How do you grip a surface made mostly of helices, where glycines and small polar side chains lie among aromatic, aliphatic and charged ones? A binder has to cover the greasy parts while leaving the polar groups with partners. That was the problem this site on cytochrome c posed for an 86-residue minibinder. All structures and outcomes here came from prediction rather than measurement, so real binding may differ.

Target sequence: MKFRYAIALPVAALLSSCGQQPEVSMKDFMAKQVQPTAQTYWDAVQFINDETGVHDIYPKTDADWEKTRKAAEDMRKFGELLQTDAYAKGRNPDWKQFAQGLVDISKQAEQAAKDKSADKVFEVGGTMYSVCSACHTIYPPPVPASTPIPNTGGAPG

Starting binder: MKSLKEIKKEFVEYLLEIFEKNKEIYKGYSKRELIYALQKEMNKIFMKHPDLIVEMANYIPILVEEFKKDPDGFIEALKEFKKLLQ

Computed backbone of the complex, before any changes:
Amino acid sequence: MKFRYAIALPVAALLSSCGQQPEVSMKDFMAKQVQPTAQTYWDAVQFINDETGVHDIYPKTDADWEKTRKAAEDMRKFGELLQTDAYAKGRNPDWKQFAQGLVDISKQAEQAAKDKSADKVFEVGGTMYSVCSACHTIYPPPVPASTPIPNTGGAPG
Amino acid sequence: MKSLKEIKKEFVEYLLEIFEKNKEIYKGYSKRELIYALQKEMNKIFMKHPDLIVEMANYIPILVEEFKKDPDGFIEALKEFKKLLQ
Repeated sequence: MKFRYAIALPVAALLSSCGQQPEVSMKDFMAKQVQPTAQTYWDAVQFINDETGVHDIYPKTDADWEKTRKAAEDMRKFGELLQTDAYAKGRNPDWKQFAQGLVDISKQAEQAAKDKSADKVFEVGGTMYSVCSACHTIYPPPVPASTPIPNTGGAPG
Repeated sequence: MKSLKEIKKEFVEYLLEIFEKNKEIYKGYSKRELIYALQKEMNKIFMKHPDLIVEMANYIPILVEEFKKDPDGFIEALKEFKKLLQ
């Protein structure tokens, strides 16, 4: 009768013993989750002016707006994860301040998508980039090539 | 450690420095180009005050609107605000 609980307890204890380290390394978390999600949000609204004229990109369907909203929701969750002991243990207090900035701007980013406001999505995306850039200046990525891309699409960089 | 007044003073002093240095270049930028340039320049102050980045960065479009309306008047307004914070 109690063997089922005894077997489950040792497995749970082993997972708890390893739980101080994140399941996903910081490098993989940033490269495979945070960056693509931020890019989805930044790609949603682009104001392009080239030789062929003005080409504004913005969400046009409810599915497009939901994709943009979901990206912002996920960015908020990532900001919360960055504050957990798995990612924050041993870092200076400013680490959690940067991560809270990401949480706060991601809430505004989600609301901009709910409001279906392309202008607000563009502006909030720029502020989100500033949070990422400032954090990466203090806490550089292990691979020097990656920083978040600005909300201006590709225009300023 | 720093009071809010001291942080505002640091922010205004930094804005004044970059706008005075780059006034003629910035006059030639579009609003979007200037927003991006200010985001890059202000990174130095953002990293010192991580708890205020969202507030400070959200102010950038407002600064750009005021500068583009009257570049010289904007710079003079920053000088006056700096005096009020001393």

The binder met the target with its second and third helices and the loop between them. Each design was built on the current lead, initially this sequence, and compared with it. Edited positions always belong to the binder.

With Y36M+V54Q introduced, predicted affinity fell sharply. Y36, on helix 2, had rested against target P150 and P156, while V54, on helix 3, had covered G101, I105 and T127. The variant had no reliable pose. Losing a ring and putting an amide on a largely nonpolar patch could both have hurt.

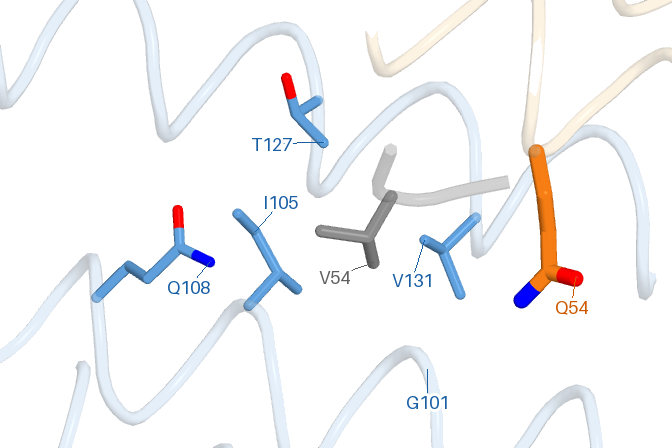
V54Q overlaid on the earlier pose near target G101, I105 and T127, with the old side chain gray, the new one orange and target residues blue. Here and below, any dashes link polar atoms that lie close in one sampled model; a bond that most other predictions lack is treated as absent in the text.

When Q39M+Y59A was made, binding was predicted to be better, and this became the current lead. On helix 2, Q39 had hydrogen-bonded to the backbone of target G126, and methionine packed there instead. Glycine leaves the helix surface exposed, which may suit a nonpolar neighbor. Position 59 made no steady contact either way. Binder R32 also gained a salt bridge to target D119, N43 a hydrogen bond to target S133, and P61 a contact with target E123. Neither edit could be credited alone.

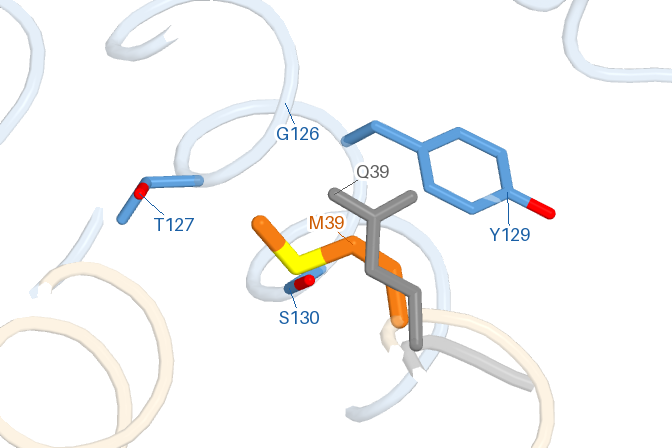
Q39M beside target G126, T127, Y129 and S130.

If you made V54L+A57F, modelled binding went far down. Both helix 3 residues had touched target T127, and no trustworthy pose emerged once they were enlarged. My inference is that the helices sat too close there for the added bulk.

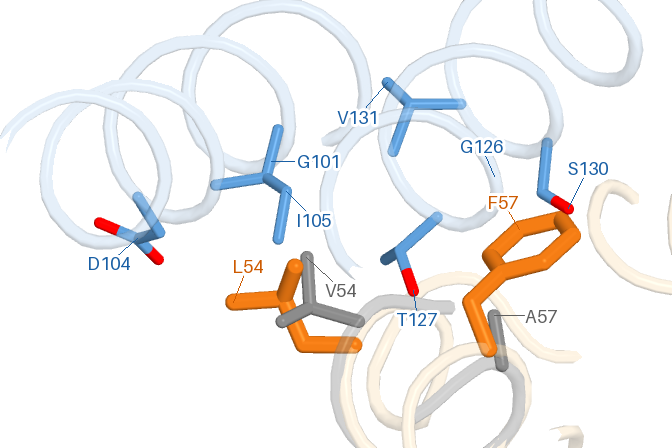
V54L+A57F overlaid on the earlier pose near target G101, I105 and T127.

Following R32Q+A57P, the complex was predicted to be much less stable, with no dependable pose. R32, on helix 2, had lain against target F47 and F122 while pairing with D119. Glutamine cannot supply that charge, and proline at 57 may have distorted helix 3 where it met target T127.

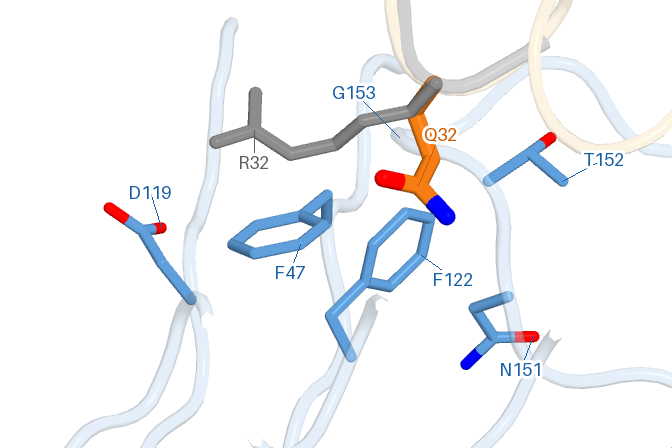
R32Q overlaid on the earlier pose near target F47, D119 and F122.

With K40M+P50D+V54I introduced, computed affinity dropped steeply, and the binder could not be placed with confidence. K40 had leaned on target Y129, and the loop residue P50 on Q97 and F98. Aspartate would be an awkward neighbor for that phenyl ring, though even the extra carbon at 54 might have contributed.

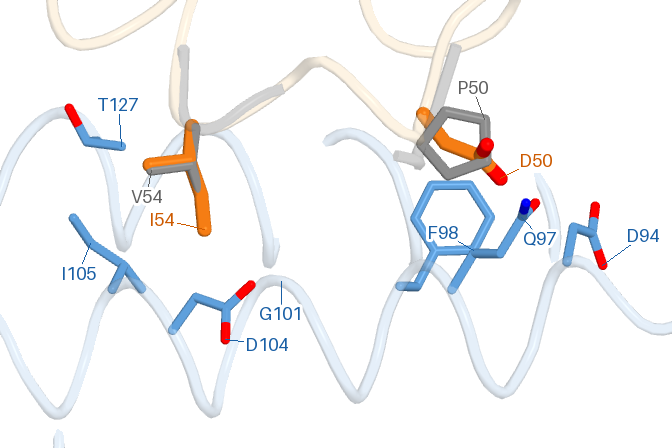
V54I and P50D overlaid on the earlier pose near target Q97, F98, G101 and I105.

With D51A, binding was likely to be better, and the edit joined the current lead. This loop position only grazed target Q97 before and after, so the contacts did not explain the gain. Removing a negative charge in the vicinity of target D94 is one possible reason.

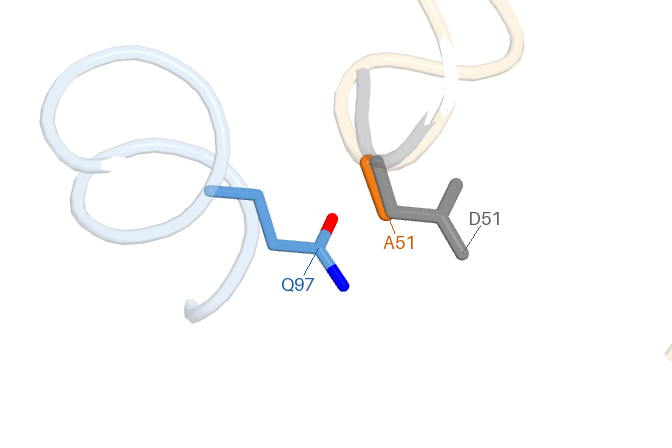
D51A beside target Q97.

Making I35F+M47V sent predicted binding far down. At the end of helix 2, valine kept methionine's contacts with target A134, T137 and I138. Position 35 went from brushing target F122 to packing against F122, E123 and G126, but binder Y36 lost its packing and backbone hydrogen bond at G126. The new ring may have displaced it.

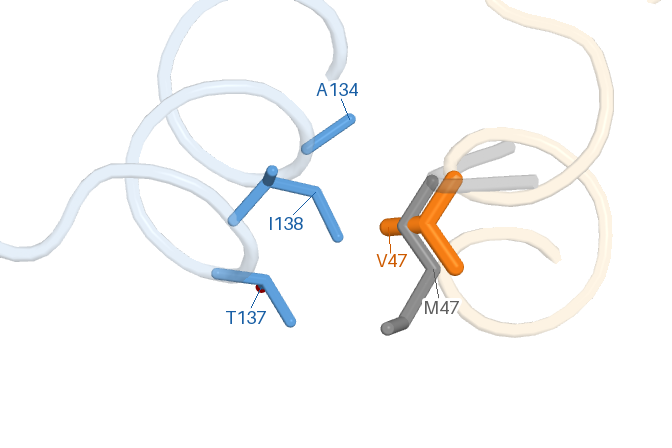
M47V beside target A134, T137 and I138.

Following Y36M alone, the modelled complex was far less stable. In the current lead, the tyrosine had covered target F122, G126, P150 and T152 and hydrogen-bonded to the G126 backbone. Methionine kept only F122 and P150. The site appeared to want both a broad ring and a hydrogen-bonding group.

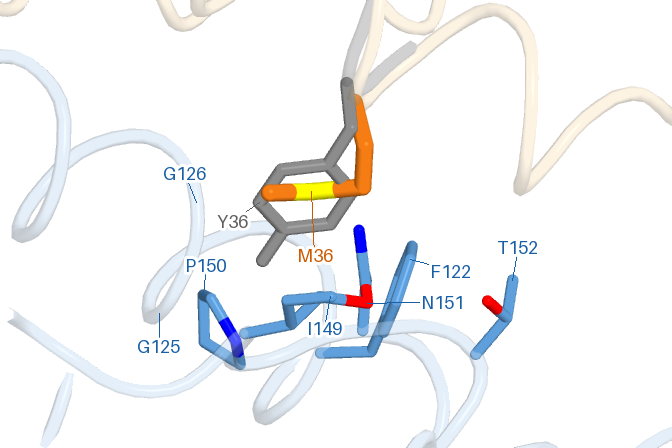
Y36M among target F122, G126, P150 and T152.

With Y29R+N58Y introduced, expected affinity fell heavily, and no credible pose remained. Y29, in a loop, had only skimmed target P156, whereas N58 on helix 3 had hydrogen-bonded to Q108 and T127. A bulky tyrosine probably could not reproduce that compact bridge, though the arginine's share was unknown.

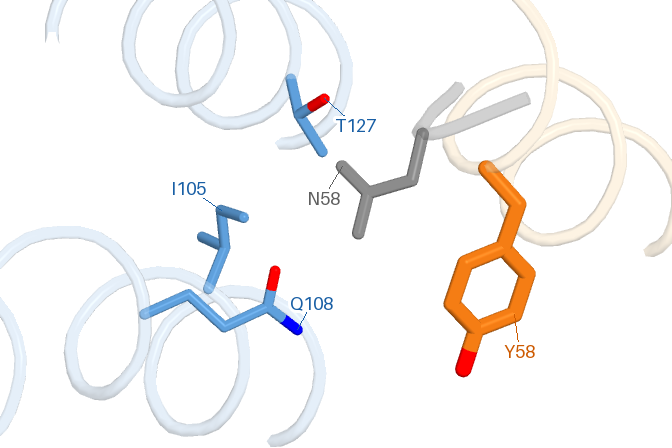
N58Y overlaid on the earlier pose near target I105, Q108 and T127.

When M39Y+N58Q was made, binding was predicted to be much poorer. Tyrosine still packed on target G126, but binder Y36 lost its hold there and R32 lost its salt bridge. Glutamine at 58 reached target Q108 but missed T127. Crowding at 39 and an overlong amide at 58 were both plausible causes.

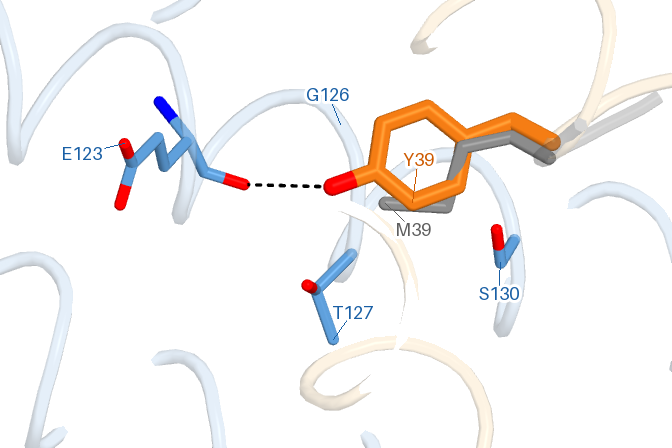
M39Y beside target E123, G126, T127 and S130.

If you made I35F by itself, computed binding went a long way down. The ring settled on target E123, while binder Y36 and M39 both came off G126. This edit was therefore enough to account for the earlier I35F+M47V result, probably by levering helix 2 off the glycine.

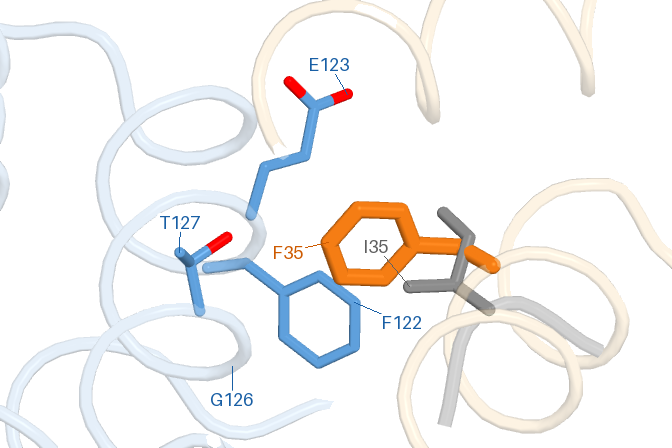
I35F beside target F122, E123, G126 and T127.

Following R32L+I35L+I53G, the predicted complex was much less stable and its pose was uncertain. Leucine at 32 could not pair with target D119, and glycine at 53 removed a helix 3 side chain that had covered target F98, S130 and V131. Either loss seemed more serious than the swap at 35, though none was isolated.

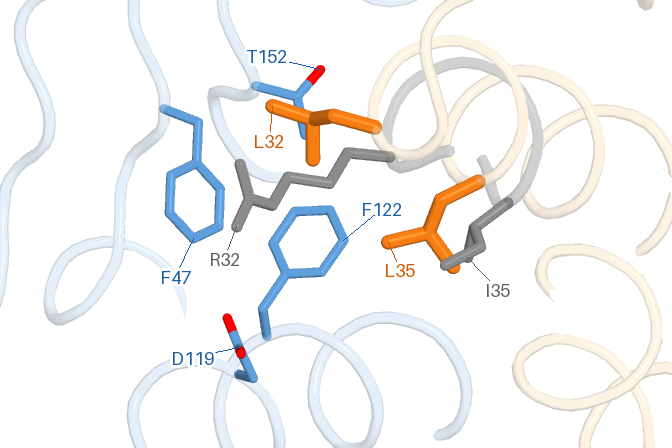
R32L and I35L overlaid on the earlier pose near target F47, D119 and F122.

With Y29A+F46L+M47I introduced, modelled affinity fell markedly. Isoleucine preserved the contacts at 47, but alanine at 29 lost its light touch on target P156, and leucine at 46 hardly reached S130, which the phenylalanine had covered. Binder Y36 again left target G126. Shrinking F46 may have unsettled helix 2.

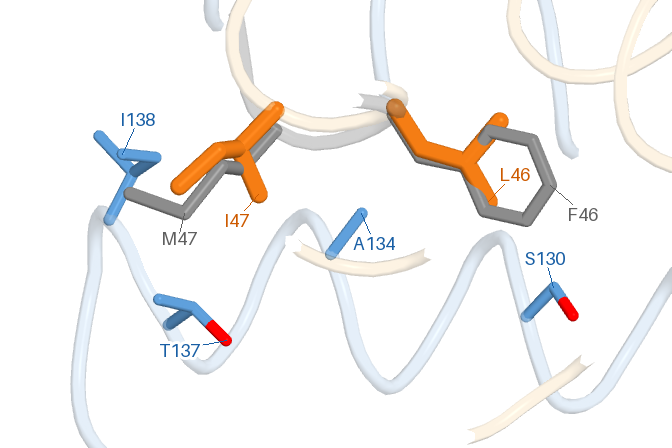
M47I and F46L near target S130, A134, T137 and I138.

When M39L+M47V+K82F was made, binding was likely to be better, and all three edits entered the current lead. Leucine stayed on target G126, valine stayed on A134, T137 and I138, and position 82, on helix 4, had no steady target contact. Binder N43 even lost its hydrogen bond to target S133. The contacts did not explain the improvement, but valine was evidently acceptable at 47.

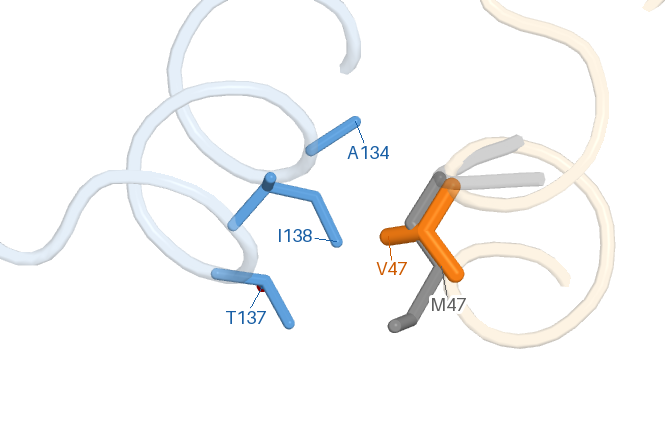
M47V against target A134, T137 and I138.

Making A51G+V54G+N58H brought predicted binding far down. Position 51 still just brushed target Q97, but glycine at 54 gave up G101, I105 and T127, and histidine at 58 bonded to Q108 without T127. Binder Y36 also lost much of its packing. Emptying position 54 may have let the binder shift.

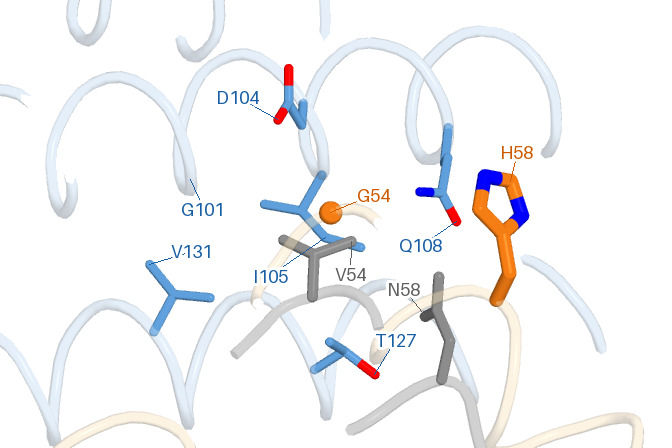
V54G and N58H near target G101, I105, Q108 and T127.

Following K40T+F46S, the complex was expected to be far less stable. Threonine lost the lysine's contact with target Y129, and serine left S130, only grazing F98 and A134. Both helix 2 side chains were probably too short. Binder N43 regained its bond to target S133, so that bond was a poor guide to the outcome.

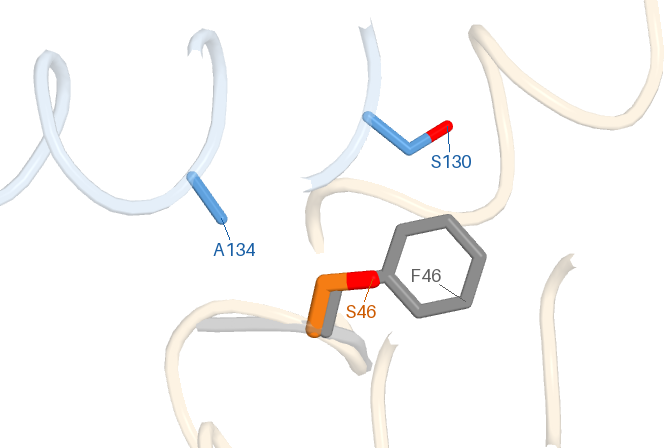
F46S near target S130 and A134.

With I18V+Y26F+Y36M introduced, computed affinity fell. The two helix 1 positions had no steady target contact. Methionine at 36 kept target F122 and G126 but lost Y129, P150 and the backbone hydrogen bond. The drop was milder than for Y36M alone, but both the background and the accompanying edits differed.

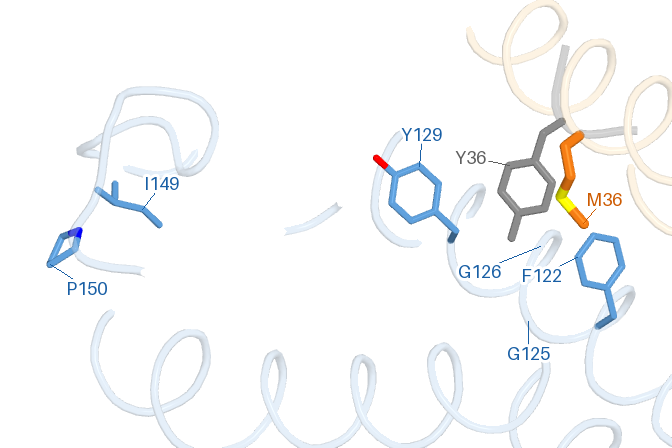
Y36M among target F122, G126, Y129 and P150.

With P61R, binding was predicted to be much poorer. On helix 3, arginine kept proline's contact with target E123 and added a hydrogen bond to T127, yet formed no salt bridge. Meanwhile binder Y36 and K40 lost target Y129, and L39 lost G126. The long side chain apparently gained its bond at the expense of helix 2's fit.

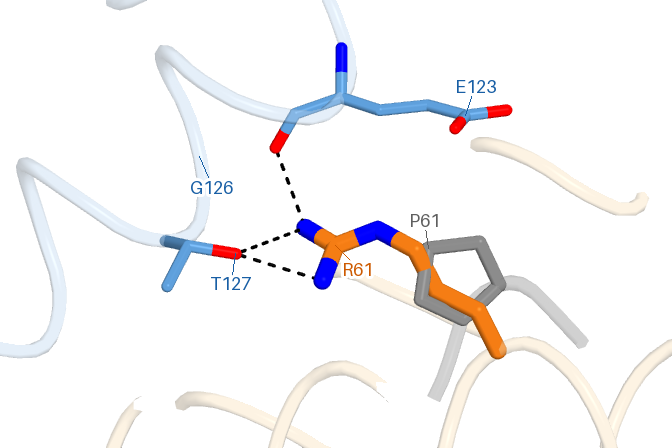
P61R beside target E123, G126 and T127.

The best design overall carried Q39L+M47V+D51A+Y59A+K82F. It was predicted to bind far better than the start, with a confidently modelled interface.

Final binder: MKSLKEIKKEFVEYLLEIFEKNKEIYKGYSKRELIYALLKEMNKIFVKHPALIVEMANAIPILVEEFKKDPDGFIEALKEFFKLLQ

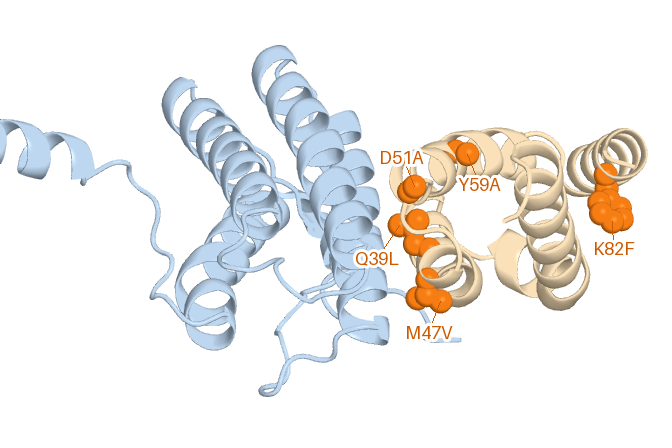
The final complex, with the target pale blue, the binder pale orange and side chains that differ from the start as orange spheres.

For this target, the predictions favored a close fit along the helix bearing F122, G126, T127 and S130. On binder helix 2, the clearest preference was tyrosine at 36, packing broadly and hydrogen-bonding to the target G126 backbone. The better designs had leucine or methionine at 39 and valine or methionine at 47. They also kept R32 against target D119 and its aromatic neighbors, K40 on Y129, F46 on S130, and N43, never edited, bonded to A134 and T137.

In the binder's loop and helix 3, the predictions favored alanine over aspartate at 51 and proline over arginine at 61. They also pointed to keeping the nonpolar P50, I53, V54 and A57, with a short amide at 58 bridging target Q108 and T127, although those positions were only changed alongside others. The edits to avoid were extra bulk at 35 or 61 and, less certainly, a ring at 39 or trimming of the packing side chains. In these models, a new contact did not compensate for loosening Y36.